Interviewer: Which surface does this nanobody cover? Its target is a GIY-YIG domain-containing protein from the Patescibacteria group.

The target sequence: MYFVYFLQSLKNNKVYIGSTEKLPEIRLKEHNEGTNKFTRNNRPLKLVYFEKYFCKQDSTAREKFYKSGFGKMIKKIIIQTINNNAQFQPKADRPMAEVRVLH

The starting nanobody: QVQLVESGGGSVQAGGSLRLSCAASGVISSIYLMGWFRQAPGKQREFVAAINVSSGRTYYADSVKGRFTITRDNAKNTMYLQMDSLKPEDTAVYYCNAFLLERGQPDTSYWGQGTQVTVSS

This is the structural model for those sequences.
């Protein structure tokens, strides 16, 4: 099982995109421990979004998509949708990640 | 559901101190991070401080580092923000929040209703 995930900094709202074979919650904990040089200075981070894939090739391609020009626009829309739903509510459910079953 | 109840806000002169509390109740076992944000009139909400529930690691915004101290009492499920050397620019509504991490789900966040802190010069 493979994941593409977004982490967002509570300090500066910067978003990190990654892919992993681990559960996204395990990767979030590792990033907040400071083991990743790209996010170390932006801690603490929250897990705002992820997608699940059965195939590593698809998760890698999707990560690259979100880093491309068009994919960055889609990422911004996803993040904006999540932020709009999180306004001052006792509970806020985030939009569900799109799950692809390719195999 | 998680409920967050804030207390300890008020008015104080510059250089003074306040201690904010945030008590968490409900289904709290998945909380991994608790923190404080603040919002001054006409400004965006900004990060103040956070504490990792399991490790106890703390994080601070640069503007409060060395003056504010975040702690947590695990037995009471209560987080505290000790605010020392307060400045007029610390005047804001302070919001407690909690982030929950459940397997197979993105983070869910909960917010308190806020407590006013006013620092007079």
């Amino acid at each position: 099982m493979y994941f593409v995930y977004f982490l967002q900094s509570l300090k500066n709202n910067k978003v990190y995109i990654g892919s992993t074979e681990k559960l996204p919650e395990i990767r979030l904990k590792e990033h907040n421990e400071g083991t990743n040089k790209f996010t170390r200075n932006n801690r603490p981070l929250k897990l705002v979004y992820f997608e699940k894939y059965f195939c590593k090739q698809d998760s890698t391609a999707r990560e690259k998509f979100y880093k491309s020009g068009f994919g960055k626009m889609i990422k911004k829309i996803i993040i904006q949708t999540i932020n709009n739903n999180a306004q001052f509510q006792p509970k806020a459910d985030r939009p569900m990640a799109e799950v692809r079953v390719l195999h | 559901q998680v409920q967050l109840v804030e207390s300890g806000g008020g008015s104080v002169q510059a250089g003074g101190s306040l201690r904010l509390s945030c008590a968490a109740s409900g289904v709290i076992s998945s909380i991994y991070l608790m923190g404080w944000f603040r919002q001054a009139p006409g400004k965006q909400r900004e990060f103040v401080a956070a504490i990792n529930v399991s490790s106890g690691r703390t994080y601070y915004a640069d503007s409060v580092k060395g003056r504010f101290t975040i702690t947590r009492d695990n037995a009471k499920n209560t987080m505290y923000l000790q605010m020392d050397s307060l400045k007029p620019e610390d005047t804001a509504v302070y919001y407690c929040n909690a982030f929950l991490l459940e397997r197979g789900q993105p983070d869910t966040s909960y917010w308190g209703q806020g407590t006013q802190v006013t620092v007079s010069s």

Designer: It covers a helix, neighboring strands and loops, where hydrophobic and charged side chains mingle. All structures and binding effects here are model predictions, not laboratory measurements. Numbering is sequential along each chain, following no antibody scheme.

Interviewer: In the binder's CDR3 loop, what about glutamate in place of Arg103, serine in place of Gly104, asparagine in place of Ser109 and arginine in place of Tyr110?

Designer: Predicted affinity is lower. The originals at most graze the target, and the variant has no reliable pose, leaving the cause unclear.

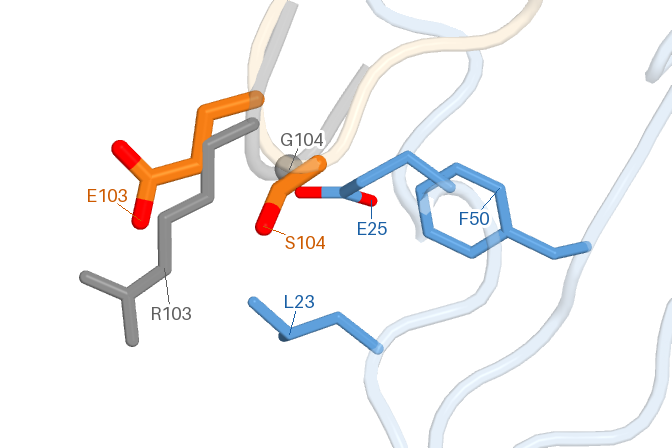
Glutamate in place of Arg103 and serine in place of Gly104 near target Leu23 and Glu25 (old side chains gray, new orange, target blue). Only one of the repeated predictions is pictured each time, with dashes for its possible hydrogen bonds; only those that persist from model to model count as bonds in the text.

Interviewer: And tryptophan in place of Leu33, phenylalanine in place of Tyr59, leucine in place of Gly104 and glycine in place of Ser109?

Designer: That is computed to be strongly unfavorable. Leu33 in CDR1 and Tyr59 in CDR2 normally rest against target Pro44, and Tyr59 hydrogen-bonds to target Asn32's backbone. Added bulk or the missing hydroxyl might hurt, but the new pose is uncertain.

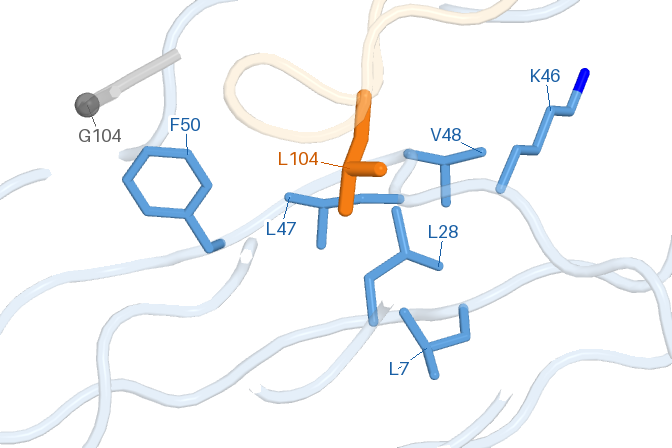
Leucine in place of Gly104, overlaid on the earlier pose, with target Leu47 and Phe50.

Interviewer: Glycine in place of Arg103, with alanine in place of Pro106?

Designer: Predicted affinity is much lower. Pro106 lies against target Phe50, and both changes could loosen CDR3, though no dependable pose shows this.

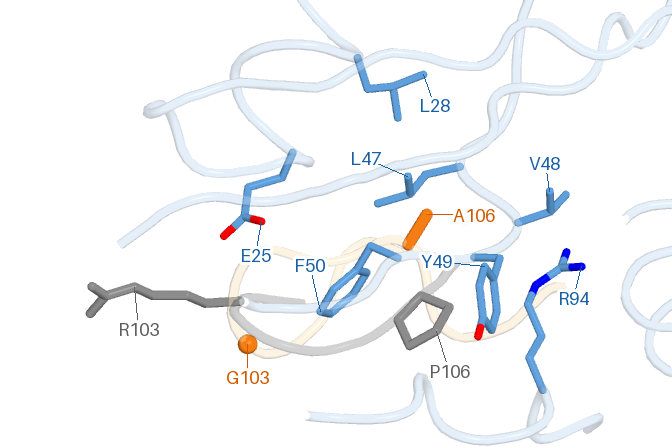
Alanine in place of Pro106 and glycine in place of Arg103, overlaid on the earlier pose, with target Glu25 and Phe50.

Interviewer: What about serine in place of Arg57 in CDR2?

Designer: It is computed to be unfavorable. Arg57 sits near target Arg43, so removing it should ease repulsion, yet the pose becomes uncertain. The contacts don't explain this.

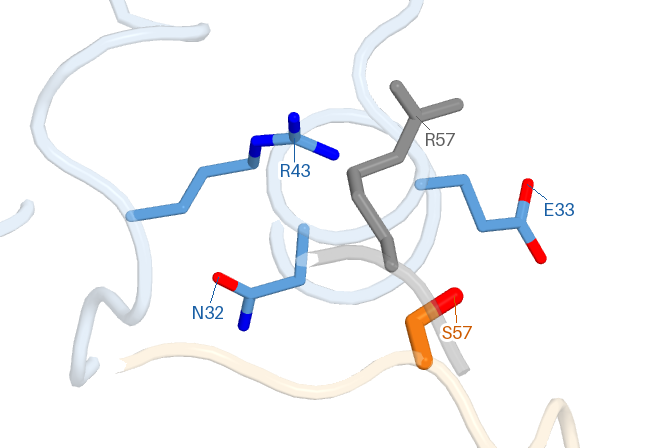
Serine in place of Arg57, with target Glu33 and Arg43.

Interviewer: Lysine in place of Tyr32, isoleucine in place of both Leu101 and Gly104, and histidine in place of Tyr110?

Designer: Predicted affinity is lower. Tyr32 and Leu101 both touch target Leu28, and that packing may suffer, but the variant cannot be placed reliably.

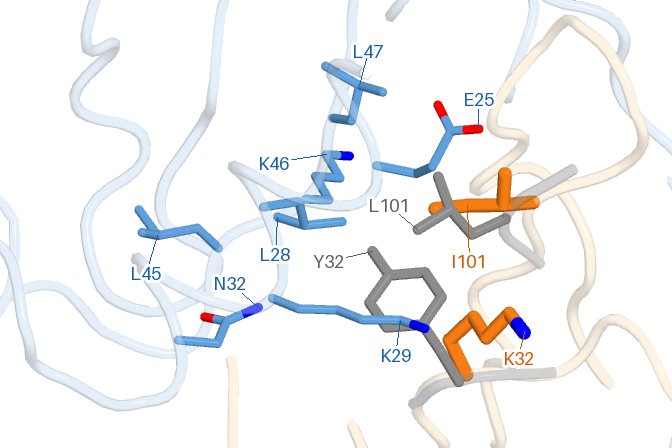
Isoleucine in place of Leu101 and lysine in place of Tyr32, overlaid on the earlier pose, with target Leu28 and Lys29.

Interviewer: Phenylalanine in place of Tyr32, isoleucine in place of Phe99, aspartate in place of Leu101 and threonine in place of Asp107?

Designer: Together they are computed to be highly unfavorable. No trustworthy pose emerges, but aspartate plausibly suits Leu101's site poorly, between the target's hydrophobic Leu28 and Leu47 and acidic Glu25.

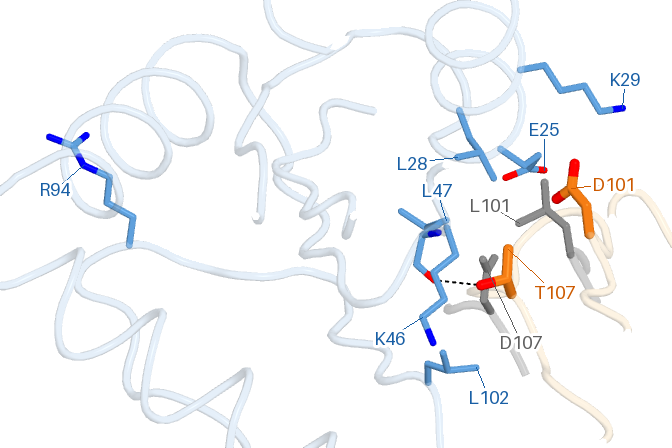
Threonine in place of Asp107 and aspartate in place of Leu101, with target Glu25, Leu28 and Leu47.

Interviewer: Histidine in place of Phe99 in CDR3?

Designer: Predicted affinity is higher, making this the incumbent, the design that further changes build on. Histidine keeps the contact with target Leu10 but loses Lys46, and binder Asp107 loses one hydrogen bond to target Leu47. These losses don't explain the gain.

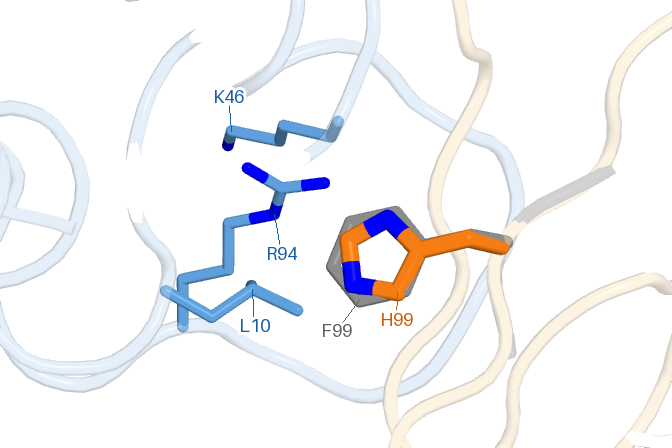
Histidine in place of Phe99, with target Leu10 and Lys46.

Interviewer: Valine in place of Tyr32, with glycine in place of Gln105?

Designer: The pair gives far lower predicted affinity. Valine may not reach target Leu28 as tyrosine does, and glycine may slacken CDR3, but the pose is unresolved.

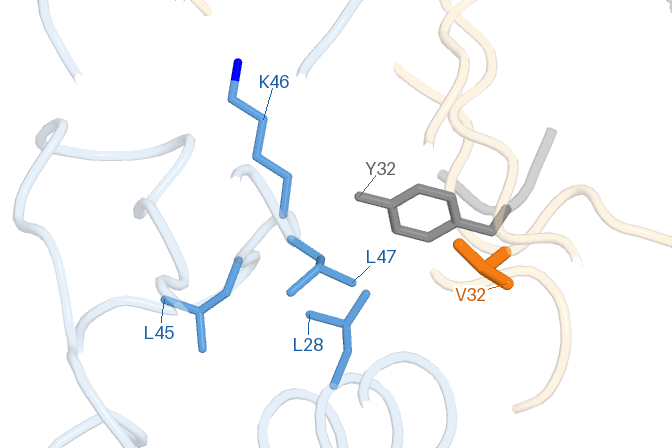
Valine in place of Tyr32, with target Leu28 and Leu47.

Interviewer: Tyrosine in place of Arg57, with glutamate in place of Asp107?

Designer: This is computed to be unfavorable. Tyr57 finds no stable partner. Glu107 still touches target Lys46 but loses the backbone pairing with Leu47, which binder Leu101 also leaves. That suggests the pairing helps anchor CDR3.

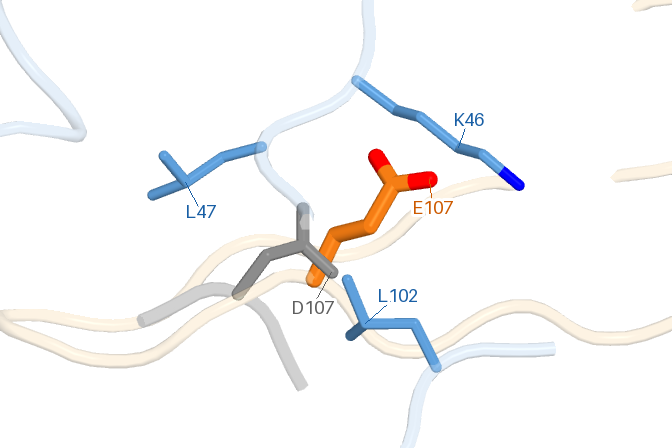
Glutamate in place of Asp107, with target Lys46 and Leu47.

Interviewer: Leucine in place of Gly104, with serine in place of Gln105?

Designer: Predicted affinity is higher, and both carry forward. The pose shifts: where glycine only grazes the target, leucine nestles against its Phe3 and Leu23 and makes a backbone hydrogen bond to Glu25. Binder Arg103 also settles against Leu23, while position 105 stays peripheral. Covering that hydrophobic patch probably helps.

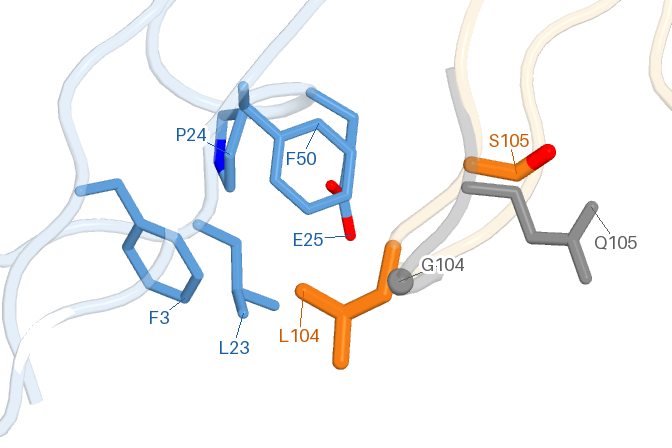
Leucine in place of Gly104 and serine in place of Gln105, with target Phe3, Leu23 and Glu25.

Interviewer: Glutamate in place of Ser109?

Designer: Predicted affinity is essentially unchanged, so the incumbent stays. Serine has no steady partner, whereas glutamate forms a salt bridge with target Lys46, which binder His99 now touches too. The cost of shedding water may cancel the attraction.

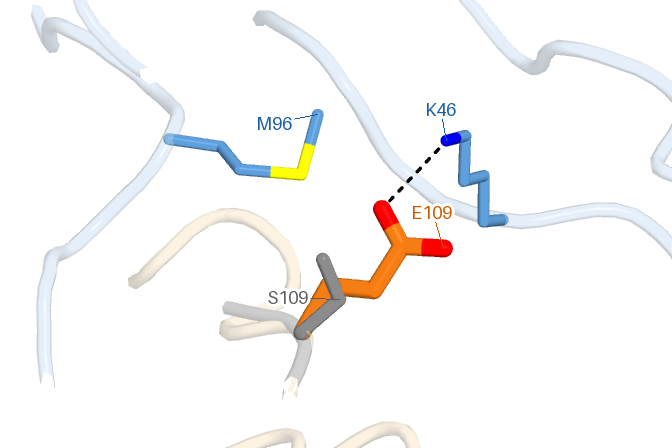
Glutamate in place of Ser109, with target Lys46.

Interviewer: Threonine in place of Arg57, glycine in place of Leu104, arginine in place of Ser105 and serine in place of Asp107?

Designer: The set is computed to be unfavorable. In a shifted pose, Ser107 keeps the backbone pairing, Arg105 stays peripheral and Thr57 has no lasting contact. Glycine uncovers target Phe3 and Leu23, a likely cost.

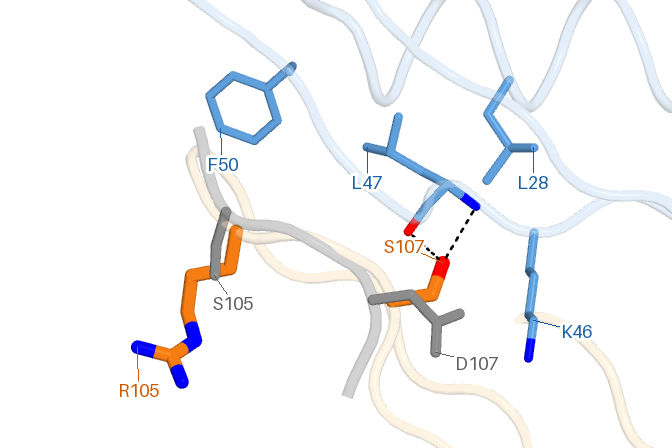
Serine in place of Asp107 and arginine in place of Ser105, with target Leu47 and Phe50.

Interviewer: Aspartate in place of both Tyr32 and Asn52, threonine in place of Asp107 and glutamate in place of Ser109?

Designer: Predicted affinity is higher, and all four join the incumbent. As the pose shifts, position 32 trades target Leu28 for a salt bridge with Lys29, and the previously unengaged position 52 in CDR2 bridges that lysine too. Thr107 keeps the pairing with target Leu47 and adds a hydrogen bond to its backbone, while Glu109 bridges Lys46. Matching the lysines with acids plausibly helps, but no single change can take the credit.

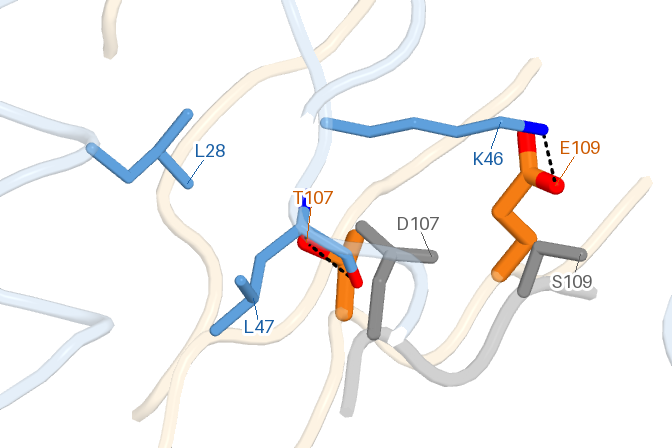
Threonine in place of Asp107 and glutamate in place of Ser109, with target Lys46 and Leu47.

Interviewer: Glutamate in place of Asp32, with alanine in place of Leu104?

Designer: Here predicted affinity is lower. Glu32 still bridges target Lys29, but binder Asp52 no longer does, and alanine falls short of target Phe3 and Leu23. Either loss could matter.

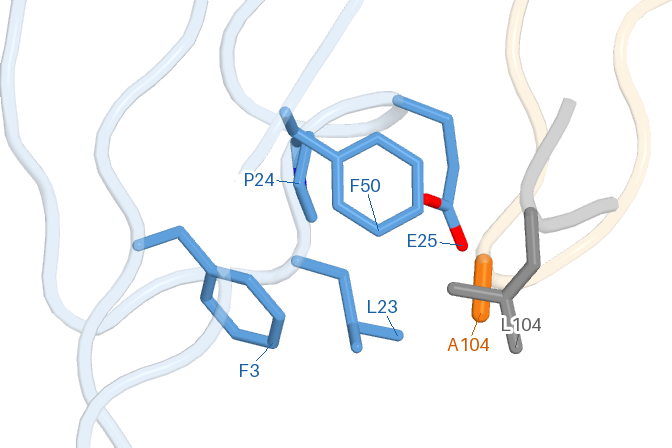
Alanine in place of Leu104, with target Phe3 and Leu23.

Interviewer: Glycine in place of Asp32, with arginine in place of His99?

Designer: That is computed to be strongly unfavorable. Both bridges to target Lys29 vanish, and binder Leu101 leaves target Leu28. Arg99 still touches target Leu10 but brings positive charge near Lys46, probably adding repulsion.

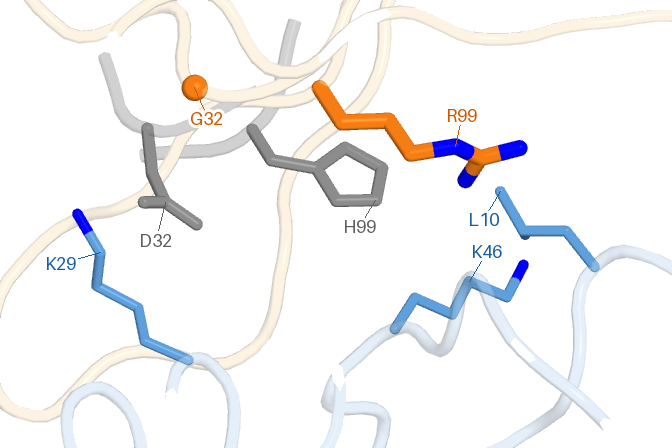
Arginine in place of His99 and glycine in place of Asp32, with target Leu10, Lys29 and Lys46.

Interviewer: Tyrosine in place of both Leu33 and Arg57, proline in place of Glu109 and tryptophan in place of Tyr110?

Designer: Predicted affinity is far lower. Tyr33 might crowd target Pro44, and proline cannot form the bridge to Lys46, but without a credible pose this is conjecture.

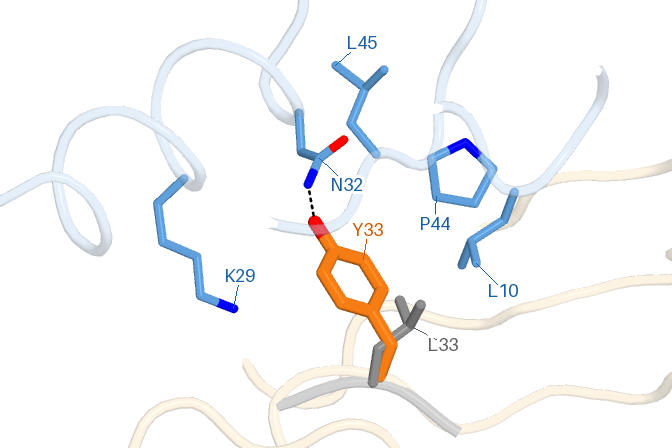
Tyrosine in place of Leu33, with target Leu10 and Pro44.

Interviewer: Lysine in place of Arg103?

Designer: It is computed to be neutral, and arginine stays. Both long, positive side chains lean on target Leu23, apparently doing the same job.

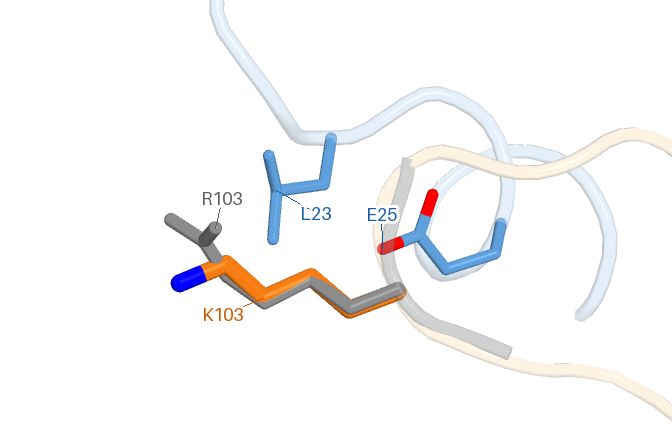
Lysine in place of Arg103, with target Leu23 and Glu25.

Interviewer: Glutamate in place of Asp52, histidine in place of Arg103, phenylalanine in place of Leu104 and proline in place of Thr107?

Designer: This variant has lower predicted affinity. In a shifted pose, His103 gains hydrogen bonds to target Glu25, and Phe104 still covers Phe3 and Leu23. However, Glu52 loses the bridge to target Lys29, and Pro107, lacking an amide hydrogen, loses the pairing with target Leu47. Those losses may outweigh the gains.

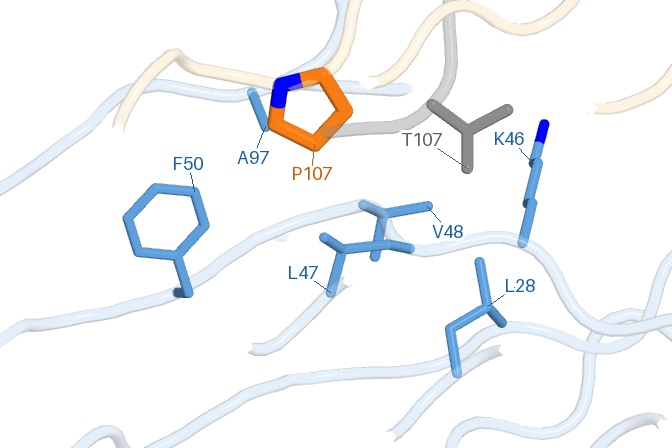
Proline in place of Thr107, with target Leu47, Val48 and Phe50.

Interviewer: Which design comes out best?

Designer: The incumbent carrying Asp32, Asp52, His99, Leu104, Ser105, Thr107 and Glu109, whose predicted affinity is far higher than the starting design's and whose interface is confidently modelled.

Its sequence: QVQLVESGGGSVQAGGSLRLSCAASGVISSIDLMGWFRQAPGKQREFVAAIDVSSGRTYYADSVKGRFTITRDNAKNTMYLQMDSLKPEDTAVYYCNAHLLERLSPTTEYWGQGTQVTVSS

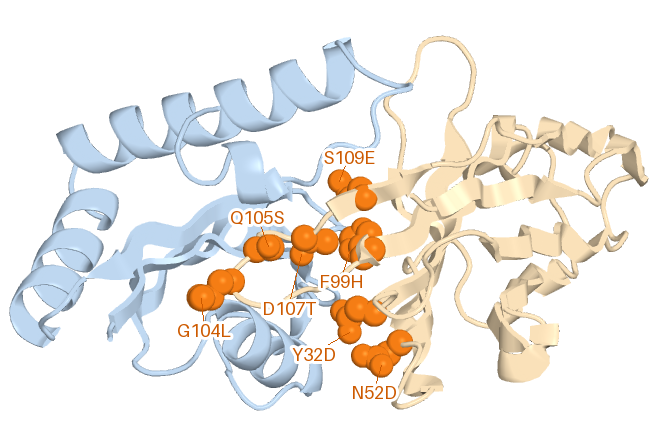
The final complex, target pale blue and binder pale orange, with side chains that differ from the start as orange spheres.

Interviewer: What does this target want from a binder?

Designer: The predictions favor hydrophobic coverage bordered by acids. Short aspartates at binder positions 32 and 52 meet target Lys29, and glutamate at 109 meets Lys46, though that bridge alone brings no computed gain. Leucine at 104 covers target Phe3 and Leu23, histidine is preferred to phenylalanine at 99 beside Leu10, and a compact polar residue at 107 pairs its backbone with Leu47.

Retained binder residues supply the rest: Leu101 on target Leu28, Pro106 on Phe50, Leu33 and Tyr59 on Pro44, and framework Phe37 and Phe47 on Leu10. The predictions also favor keeping Arg57, despite its positive neighbor.

They disfavor variants with a large aromatic at 33, arginine at 99, aspartate at 101, a tiny residue at 104 or broken backbone pairing at 107, although each of those warnings comes from changes made in combination.